# Shaping a minibinder against a HIRAN domain-containing protein

The target, from an Actinomycetes HIRAN domain-containing protein: MGEANAYVRFQGTVRSPRGHFPGVFALVNNLAREGKLTAEQERFRRAGNDWYDAAYTDPSTVDPSVYDDRVNPGAVAWFKPTAVGLIARVGGYLEILAAHGVDCRLLRSADPGRVVYEDAHQVVVVPYERLAHLRL

The starting binder, a helical protein of 70 residues: KLSAEEKLDLILRAFEMASEFRRRRRRTGEEPTEEEKEALFSILSALKENSDDPGITYFARVLAYFIIYN

Structure prediction before any mutation:
């Protein structure tokens, strides 16, 4: 019931050096940077990244500080549940990660954190776990 | 006709099923059964038949390709 209105995020299971779990796009782009993708996977990645770049807004172009860790610690983007086409296209990225043994988890939450940016397709949130670790 | 909520539910079910098939293949080498493939394809067919959204059409083709031809 409540999951039908839940935000959606795909992220890894291994924390980055800065302590957050990278999103699905970052994970695939990292494999590309490491030279691990086949030619077919690289063609898919490039085409898919171009599609997403055209399909929705990079929040940092609207608010340059949105992902600044000192302003919004650990800020990450979640899809709105109505962004069905954006969510669906993640499938090919998940297939690439699976082919390389990289775990990626599907998260659903109606309240993933403090919203610091919002548009028609997504929210960027500071996760509540990061808020609890702000200096007491 | 499917609501946005019903479409999302089917998409996420399909992701979970495909993820489970990949995990089993990696761990044991077992392929999904014909019944399991049919269940996944039924979900993908319902999505295709009930949406003009290009992202859903693309999703269905990608998953069908990796389940059937891998």
């Amino acid at each position: 019931m409540g999951e039908a209105n839940a935000y959606v995020r795909f992220q890894g299971t291994v924390r980055s050096p800065r302590g957050h779990f990278p999103g699905v796009f970052a994970l695939v782009n990292n494999l590309a940077r490491e030279g691990k993708l086949t030619a077919e996977q690289e063609r898919f990645r490039r085409a898919g990244n171009d599609w997403y770049d055209a399909a929705y807004t990079d929040p940092s172009t609207v608010d340059p500080s949105v992902y600044d860790d000192r302003v919004n610690p650990g800020a990450v983007a979640w899809f709105k549940p109505t962004a069905v086409g954006l969510i669906a296209r993640v499938g090919g990225y998940l297939e690439i990660l699976a082919a390389h043994g990289v775990d990626c988890r599907l998260l659903r939450s109606a309240d993933p954190g403090r919203v610091v940016y919002e548009d028609a397709h997504q929210v960027v949130v500071v996760p509540y776990e990061r808020l609890a670790h702000l200096r007491l | 006709k499917l609501s946005a909520e019903e479409k999302l539910d089917l998409i996420l079910r399909a992701f979970e099923m495909a993820s489970e098939f990949r995990r089993r293949r990696r761990r044991t080498g077992e392929e999904p059964t014909e019944e399991e493939k049919e269940a996944l394809f039924s979900i993908l067919s319902a999505l295709k038949e009930n949406s003009d959204d290009p992202g859903i059409t693309y999703f269905a083709r990608v998953l069908a390709y990796f389940i059937i031809y891998n």

The site centers on a target helix running from Val84 to Ala98, where small and nonpolar residues surround the charged Arg89 and Glu95. Target strands contribute Val8, Phe10, Leu106 and Arg108, and another helical stretch supplies Phe44 and Trp51. The binder meets this surface with its first and third helices.

All structures and binding outcomes here are computational estimates, and none has been measured. Each candidate mutates the parent sequence, meaning the best binder so far, and is compared with it.

## 1. Phenylalanine 15 to methionine

In the binder's first helix, Phe15 rests against target Phe10, Gly91 and Leu94. The prediction for methionine is an improvement, and the mutation is kept.

Met15 gives up Gly91 but adds target Ile87, Ala88 and Val90. A flexible nonpolar chain probably follows this surface better than a rigid ring.

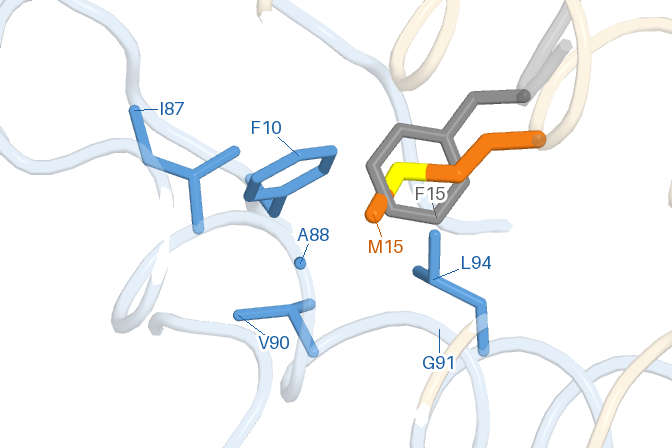
Phenylalanine 15 (gray) to methionine (orange), with target Phe10, Ile87, Ala88, Val90 and Leu94 in blue. In every panel, a dashed line is a polar contact in that particular model; the text goes by what most predictions agree on, which may be fewer bonds.

## 2. Glycine 55 to aspartate, valine 62 to arginine

In the third helix, Gly55 grazes target Gly85, Ala88 and Arg89, while Val62 just reaches Gly92. Once both mutations are made, the binder is expected to grip more tightly, so both carry forward.

Asp55 lies against target Trp51 and Gly85 and forms a salt bridge with Arg89. Arg62 reaches target Phe44 and pairs with Glu95. Fuller packing and complementary charges plausibly help, though neither mutation can be credited separately.

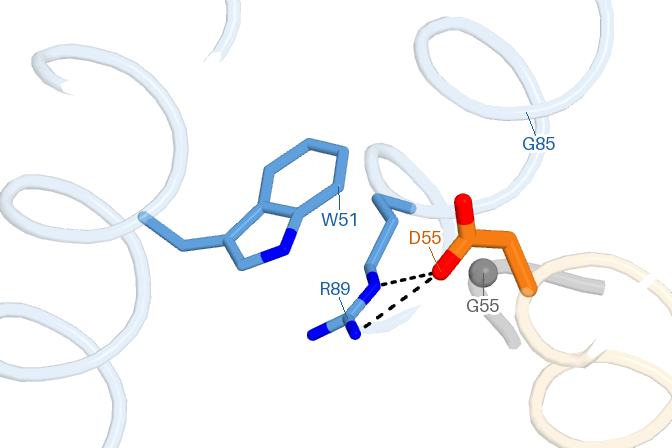
Glycine 55 to aspartate, beside target Trp51, Gly85 and Arg89.

## 3. Lysine 7 to valine, leucine 12 to phenylalanine, isoleucine 56 to phenylalanine

Lys7 brushes target Val84, Ile56 presses against it, and Leu12 covers target Val8, Leu106 and Arg108. Assuming the binder acquires these mutations, the complex is predicted to be far less stable, and the parent sequence stands.

The binder cannot be placed reliably, so its new contacts are unknown. Crowding by the larger rings is one possible cause.

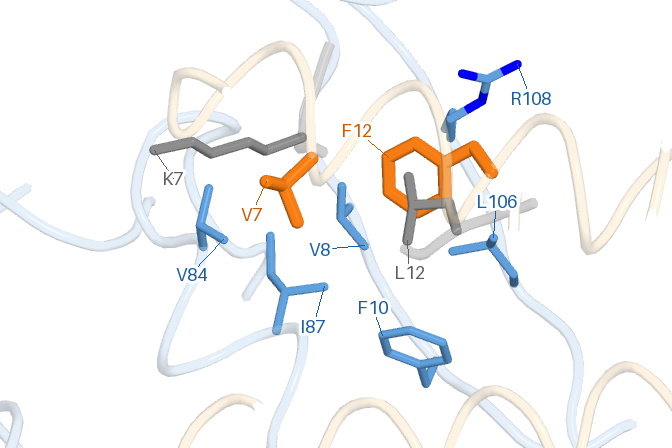
Leucine 12 to phenylalanine and lysine 7 to valine, with target Val8, Val84, Leu106 and Arg108.

## 4. Glutamate 5 to glutamine, leucine 8 to glutamine

Glu5 touches target Ala4, and Leu8 sits against target Pro81 and Ile87. Relative to the parent sequence, computed binding deteriorates sharply, and the candidate is dropped.

Gln5 hydrogen-bonds to the target backbone at Glu3 and Ala4. Gln8 does so at Ala6 and Pro81 while touching target Val8 and Ile87. These bonds may not repay the cost of taking a polar amide out of water into nonpolar surroundings.

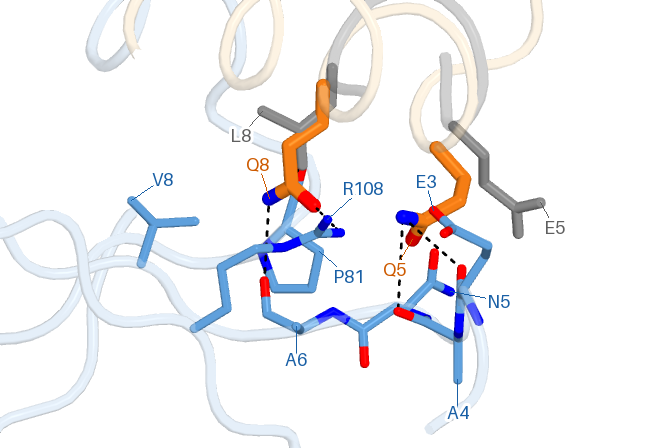
Leucine 8 and glutamate 5 to glutamine, near target Glu3, Ala4, Ala6 and Pro81.

## 5. Lysine 7 to leucine, arginine 24 to alanine, alanine 60 to valine

Lys7 skims target Val84, while Arg24 and Ala60 have no lasting target partner. Carrying these mutations, the binder improves in predicted binding and becomes the parent sequence.

None of the new residues engages the target consistently. Binder Tyr58 gains contact with target Arg89, and binder Arg62 loses packing against Glu95, but these shifts do not clearly explain the gain.

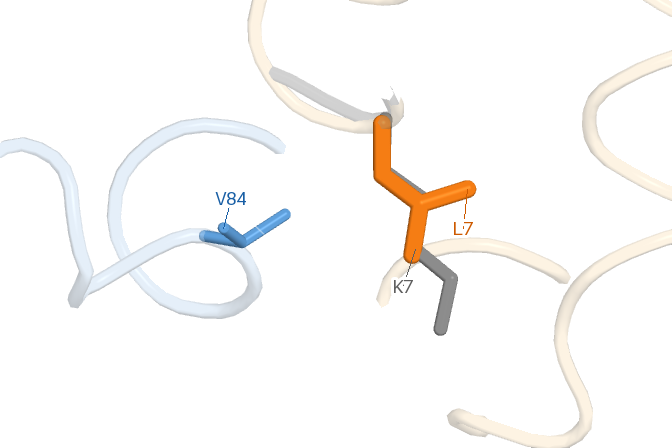
Lysine 7 to leucine, near target Val84.

## 6. Alanine 4 to aspartate, proline 54 to glutamate, asparagine 70 to glutamine

Binder Ala4 lightly touches target Val84, while Pro54 and Asn70 lie outside the interface. Together the mutations weaken modelled binding and are discarded.

Asp4 only grazes target Thr82 and Val84, and binder Arg26 loses its hydrogen bond to the backbone of target Ala99. That indirect loss may contribute.

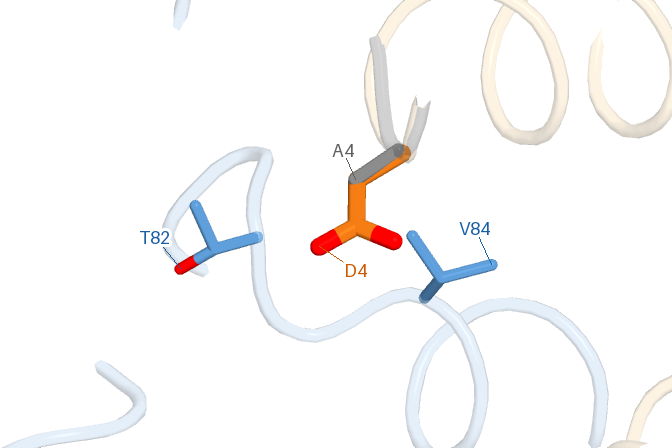
Alanine 4 to aspartate, near target Thr82 and Val84.

## 7. Alanine 4 to aspartate, glutamate 5 to alanine, leucine 63 to methionine

Binder Ala4 borders target Val84, Glu5 meets target Ala4, and Leu63 has no regular target contact. The prediction is a setback, so the parent sequence remains.

Asp4 now presses on target Val84, Ala5 retains the old contact, and Met63 stays unengaged. Binder Arg22 loses its salt bridge to target Glu95, and the Arg26 hydrogen bond disappears again. Asp4, shared with the previous candidate, is a suspect because it puts charge beside a nonpolar residue, but it is not tested alone.

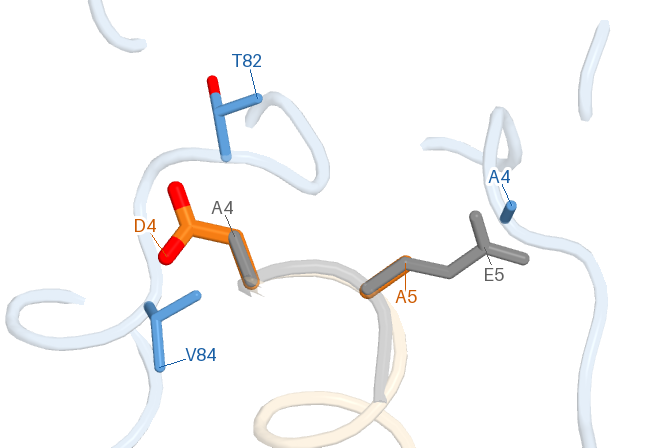
Glutamate 5 to alanine and alanine 4 to aspartate, with target Ala4, Thr82 and Val84.

## 8. Arginine 26 to histidine, aspartate 55 to glutamate

Arg26 bonds to the backbone of target Ala99 and lies along His100 and Gly101. Asp55 meets target Trp51, Gly85 and Arg89. Once mutated, the binder is expected to hold more loosely, and neither change is kept.

Glu55 preserves the aspartate's contacts, salt bridge included, whereas His26 retains only target Gly101. Histidine's shorter reach is therefore the likelier cause.

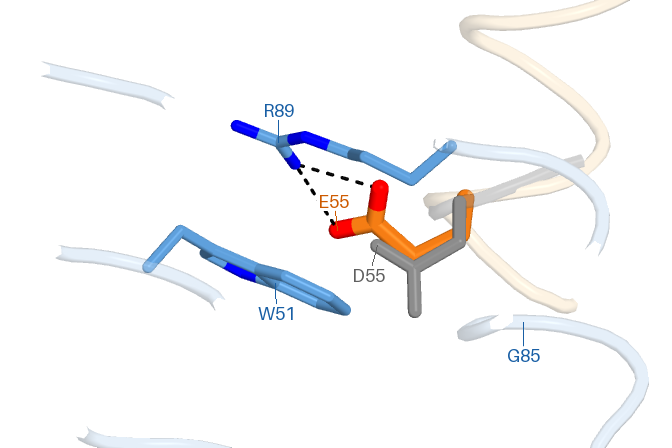
Aspartate 55 to glutamate, beside target Trp51, Gly85 and Arg89.

## 9. Aspartate 52 to arginine, threonine 57 to glycine

Neither Asp52, in a binder loop, nor Thr57, in the third helix, holds a target contact. With both mutations, the complex is predicted to be about as stable as before, and the parent sequence is retained.

The replacements also stay clear of the target, which probably explains the tolerance.

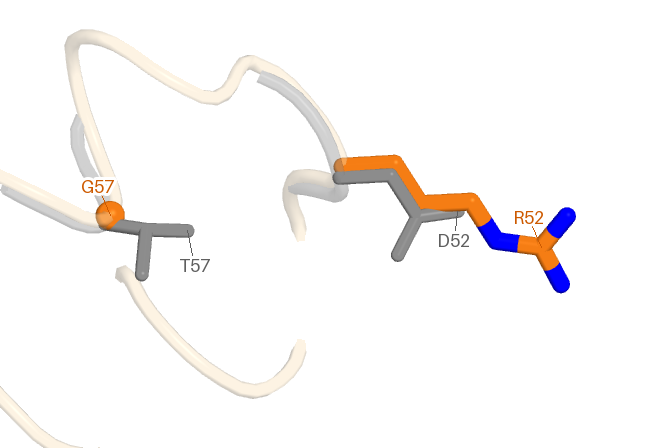
Aspartate 52 to arginine and threonine 57 to glycine, with no target residue close enough to show.

## 10. Leucine 8 to isoleucine, arginine 26 to lysine

Leu8 rests on target Pro81 and Ile87, and Arg26 spans target Ala99 to Gly101. Relative to the parent sequence, predicted binding deteriorates greatly, and the candidate is set aside.

Ile8 trades target Pro81 for Val84, while Lys26 loses the backbone hydrogen bond and only skims the surface. Both swaps preserve chemical class, suggesting that side-chain shape matters at one or both positions.

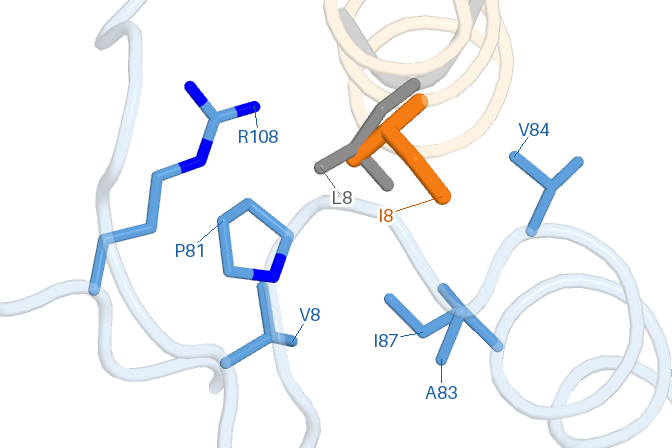
Leucine 8 to isoleucine, among target Pro81, Val84 and Ile87.

## 11. Methionine 15 to leucine, arginine 26 to phenylalanine, tyrosine 58 to leucine

Met15 contacts target Phe10, Ala88, Val90 and Leu94, Arg26 bonds to target Ala99, and Tyr58 leans on target Arg89. Carrying these mutations, the binder is impaired in computed binding and is not adopted.

Leu15 keeps only Phe10, Phe26 packs without the hydrogen bond, and Leu58 scarcely reaches Arg89. Binder Asp55 also loses packing against Arg89. Any of these losses could contribute.

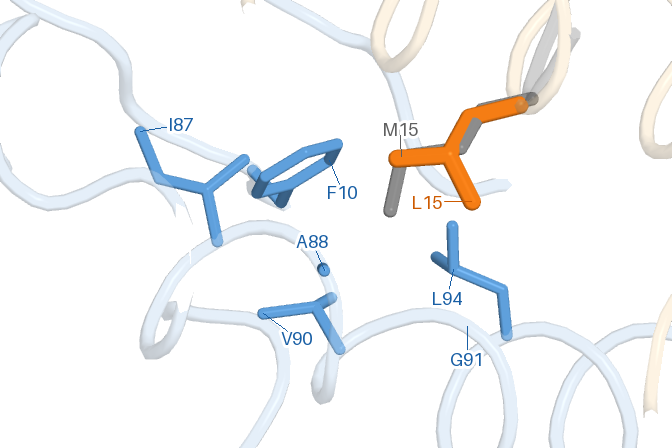
Methionine 15 to leucine, with target Phe10, Ala88, Val90 and Leu94.

## 12. Lysine 48 to alanine

Lys48, in the binder's second helix, has no persistent target contact. The mutation has essentially no effect on predicted binding and is not carried forward.

Ala48 is equally unengaged, as might be expected away from the binding face.

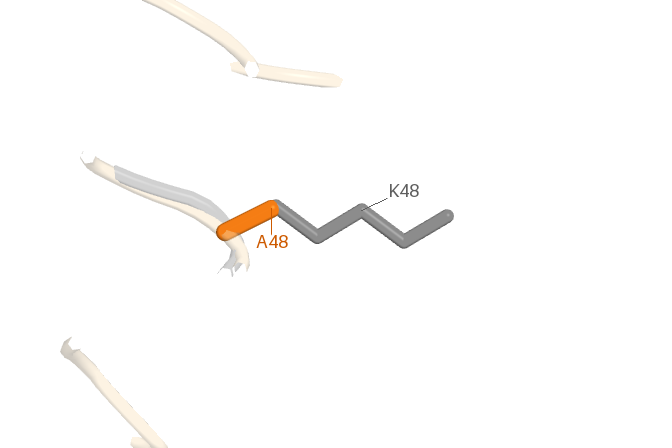
Lysine 48 to alanine, with no target residue near enough to draw.

## 13. Glutamate 5 to alanine, glutamate 20 to threonine, tyrosine 58 to leucine

Glu5 touches target Ala4, Tyr58 touches target Arg89, and Glu20 has no stable partner. The computed result is an improvement, giving a new parent sequence.

Leu58 rests on Arg89, while Ala5 and Thr20 make no lasting target contact, so the contacts leave the gain unexplained. Ala5 and Leu58 each appeared in an earlier setback, a reminder that a group's outcome need not apply to each member.

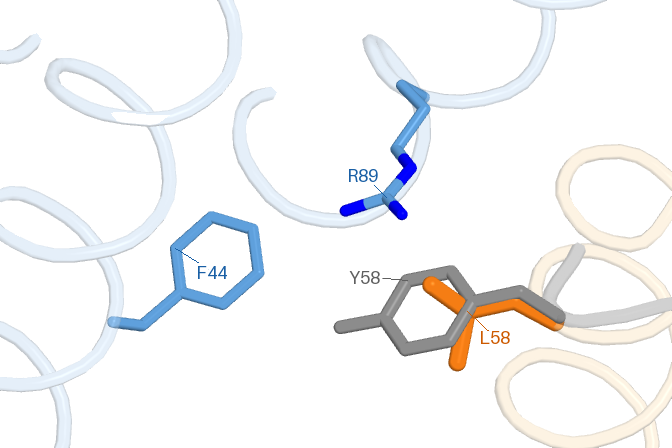
Tyrosine 58 to leucine, near target Phe44 and Arg89.

## 14. Isoleucine 67 to valine

Ile67, late in the third helix, does not regularly meet the target. Once it is shortened, the binder is expected to grip about as tightly, and the parent sequence stays.

Val67 likewise finds no partner. Binder Met15 regains target Ile87, without evident benefit.

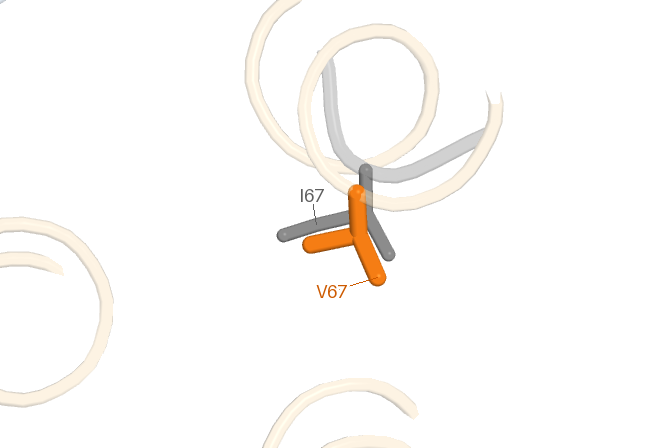
Isoleucine 67 to valine, with no target residue within drawing range.

## 15. Aspartate 55 to proline

Asp55 lies against target Trp51, Gly85 and Arg89, forming a salt bridge with the last. Assuming proline replaces it, the complex is predicted to be more stable, and the mutation is kept.

Pro55 holds the same neighbors without the salt bridge, and binder Phe59 gains target Gly91. Packing therefore seems more important here than charge. Proline may also steady the start of the third helix, where its rigid ring is readily accommodated.

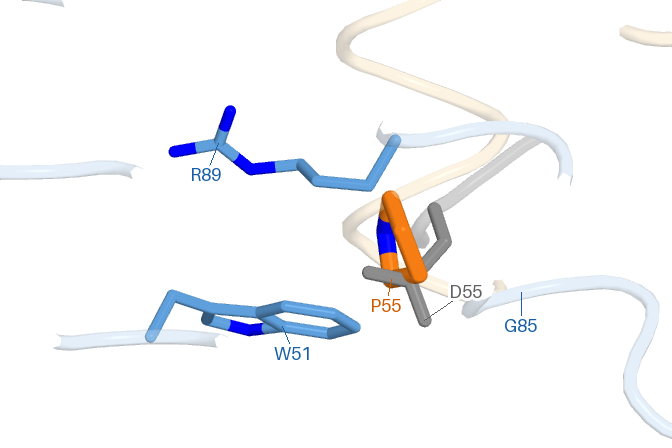
Aspartate 55 to proline, beside target Trp51, Gly85 and Arg89.

## 16. Leucine 7 to isoleucine, glutamate 16 to leucine, leucine 58 to alanine

Leu7 grazes target Val84, Glu16 meets target Leu106, and Leu58 meets target Arg89. Relative to the parent sequence, modelled binding is about unchanged, and the mutations are left out.

Ile7 and binder Ile11 settle against Val84, binder Ala5 reaches target Ala4, and Leu16 keeps Leu106, but Ala58 loses Arg89. The gains and the loss may cancel.

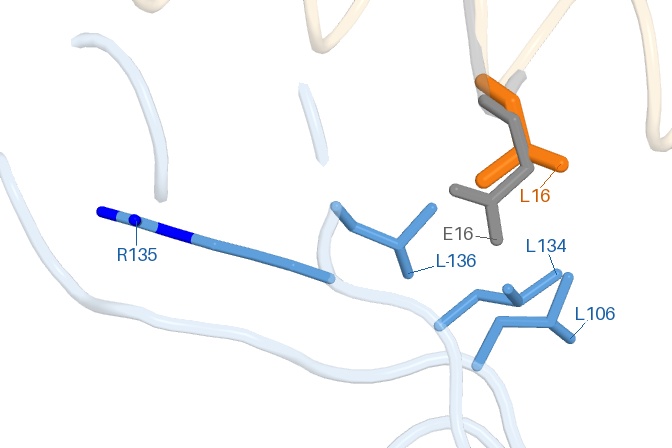
Glutamate 16 to leucine, with target Leu106, Leu134, Arg135 and Leu136.

## The resulting design

The best design is candidate 15, with far better predicted binding than the start: KLSAAELLDLILRAMEMASTFRRARRRTGEEPTEEEKEALFSILSALKENSDDPPITLFVRRLAYFIIYN

It carries Ala5, Leu7, Met15, Thr20, Ala24, Pro55, Leu58, Val60 and Arg62.

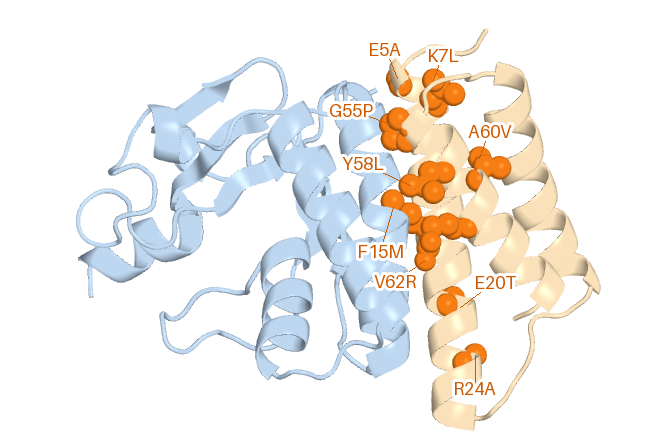
The final complex, with the target pale blue, the binder pale orange and the mutated side chains as orange spheres.

On the binder's first helix, the predictions favor a nonpolar face: Leu8 against target Pro81 and Ile87, Ile11 against Ala88, Leu12 against Leu106 and Arg108, and flexible Met15 between target Phe10 and the central helix. Farther along, the long binder side chains Arg22 and Arg26 reach target Glu95 and Gly101, respectively.

On the third helix, they favor compact Pro55 beside target Trp51, Leu58 against Arg89, Phe59 over the small Ala88 and Gly91, and positively charged Arg62 paired with Glu95.

They disfavor glutamine or isoleucine at binder position 8, aromatic bulk at 12 and 56, aspartate at 4, leucine at 15 and replacement of Arg26, although each warning rests on mutations made in combination.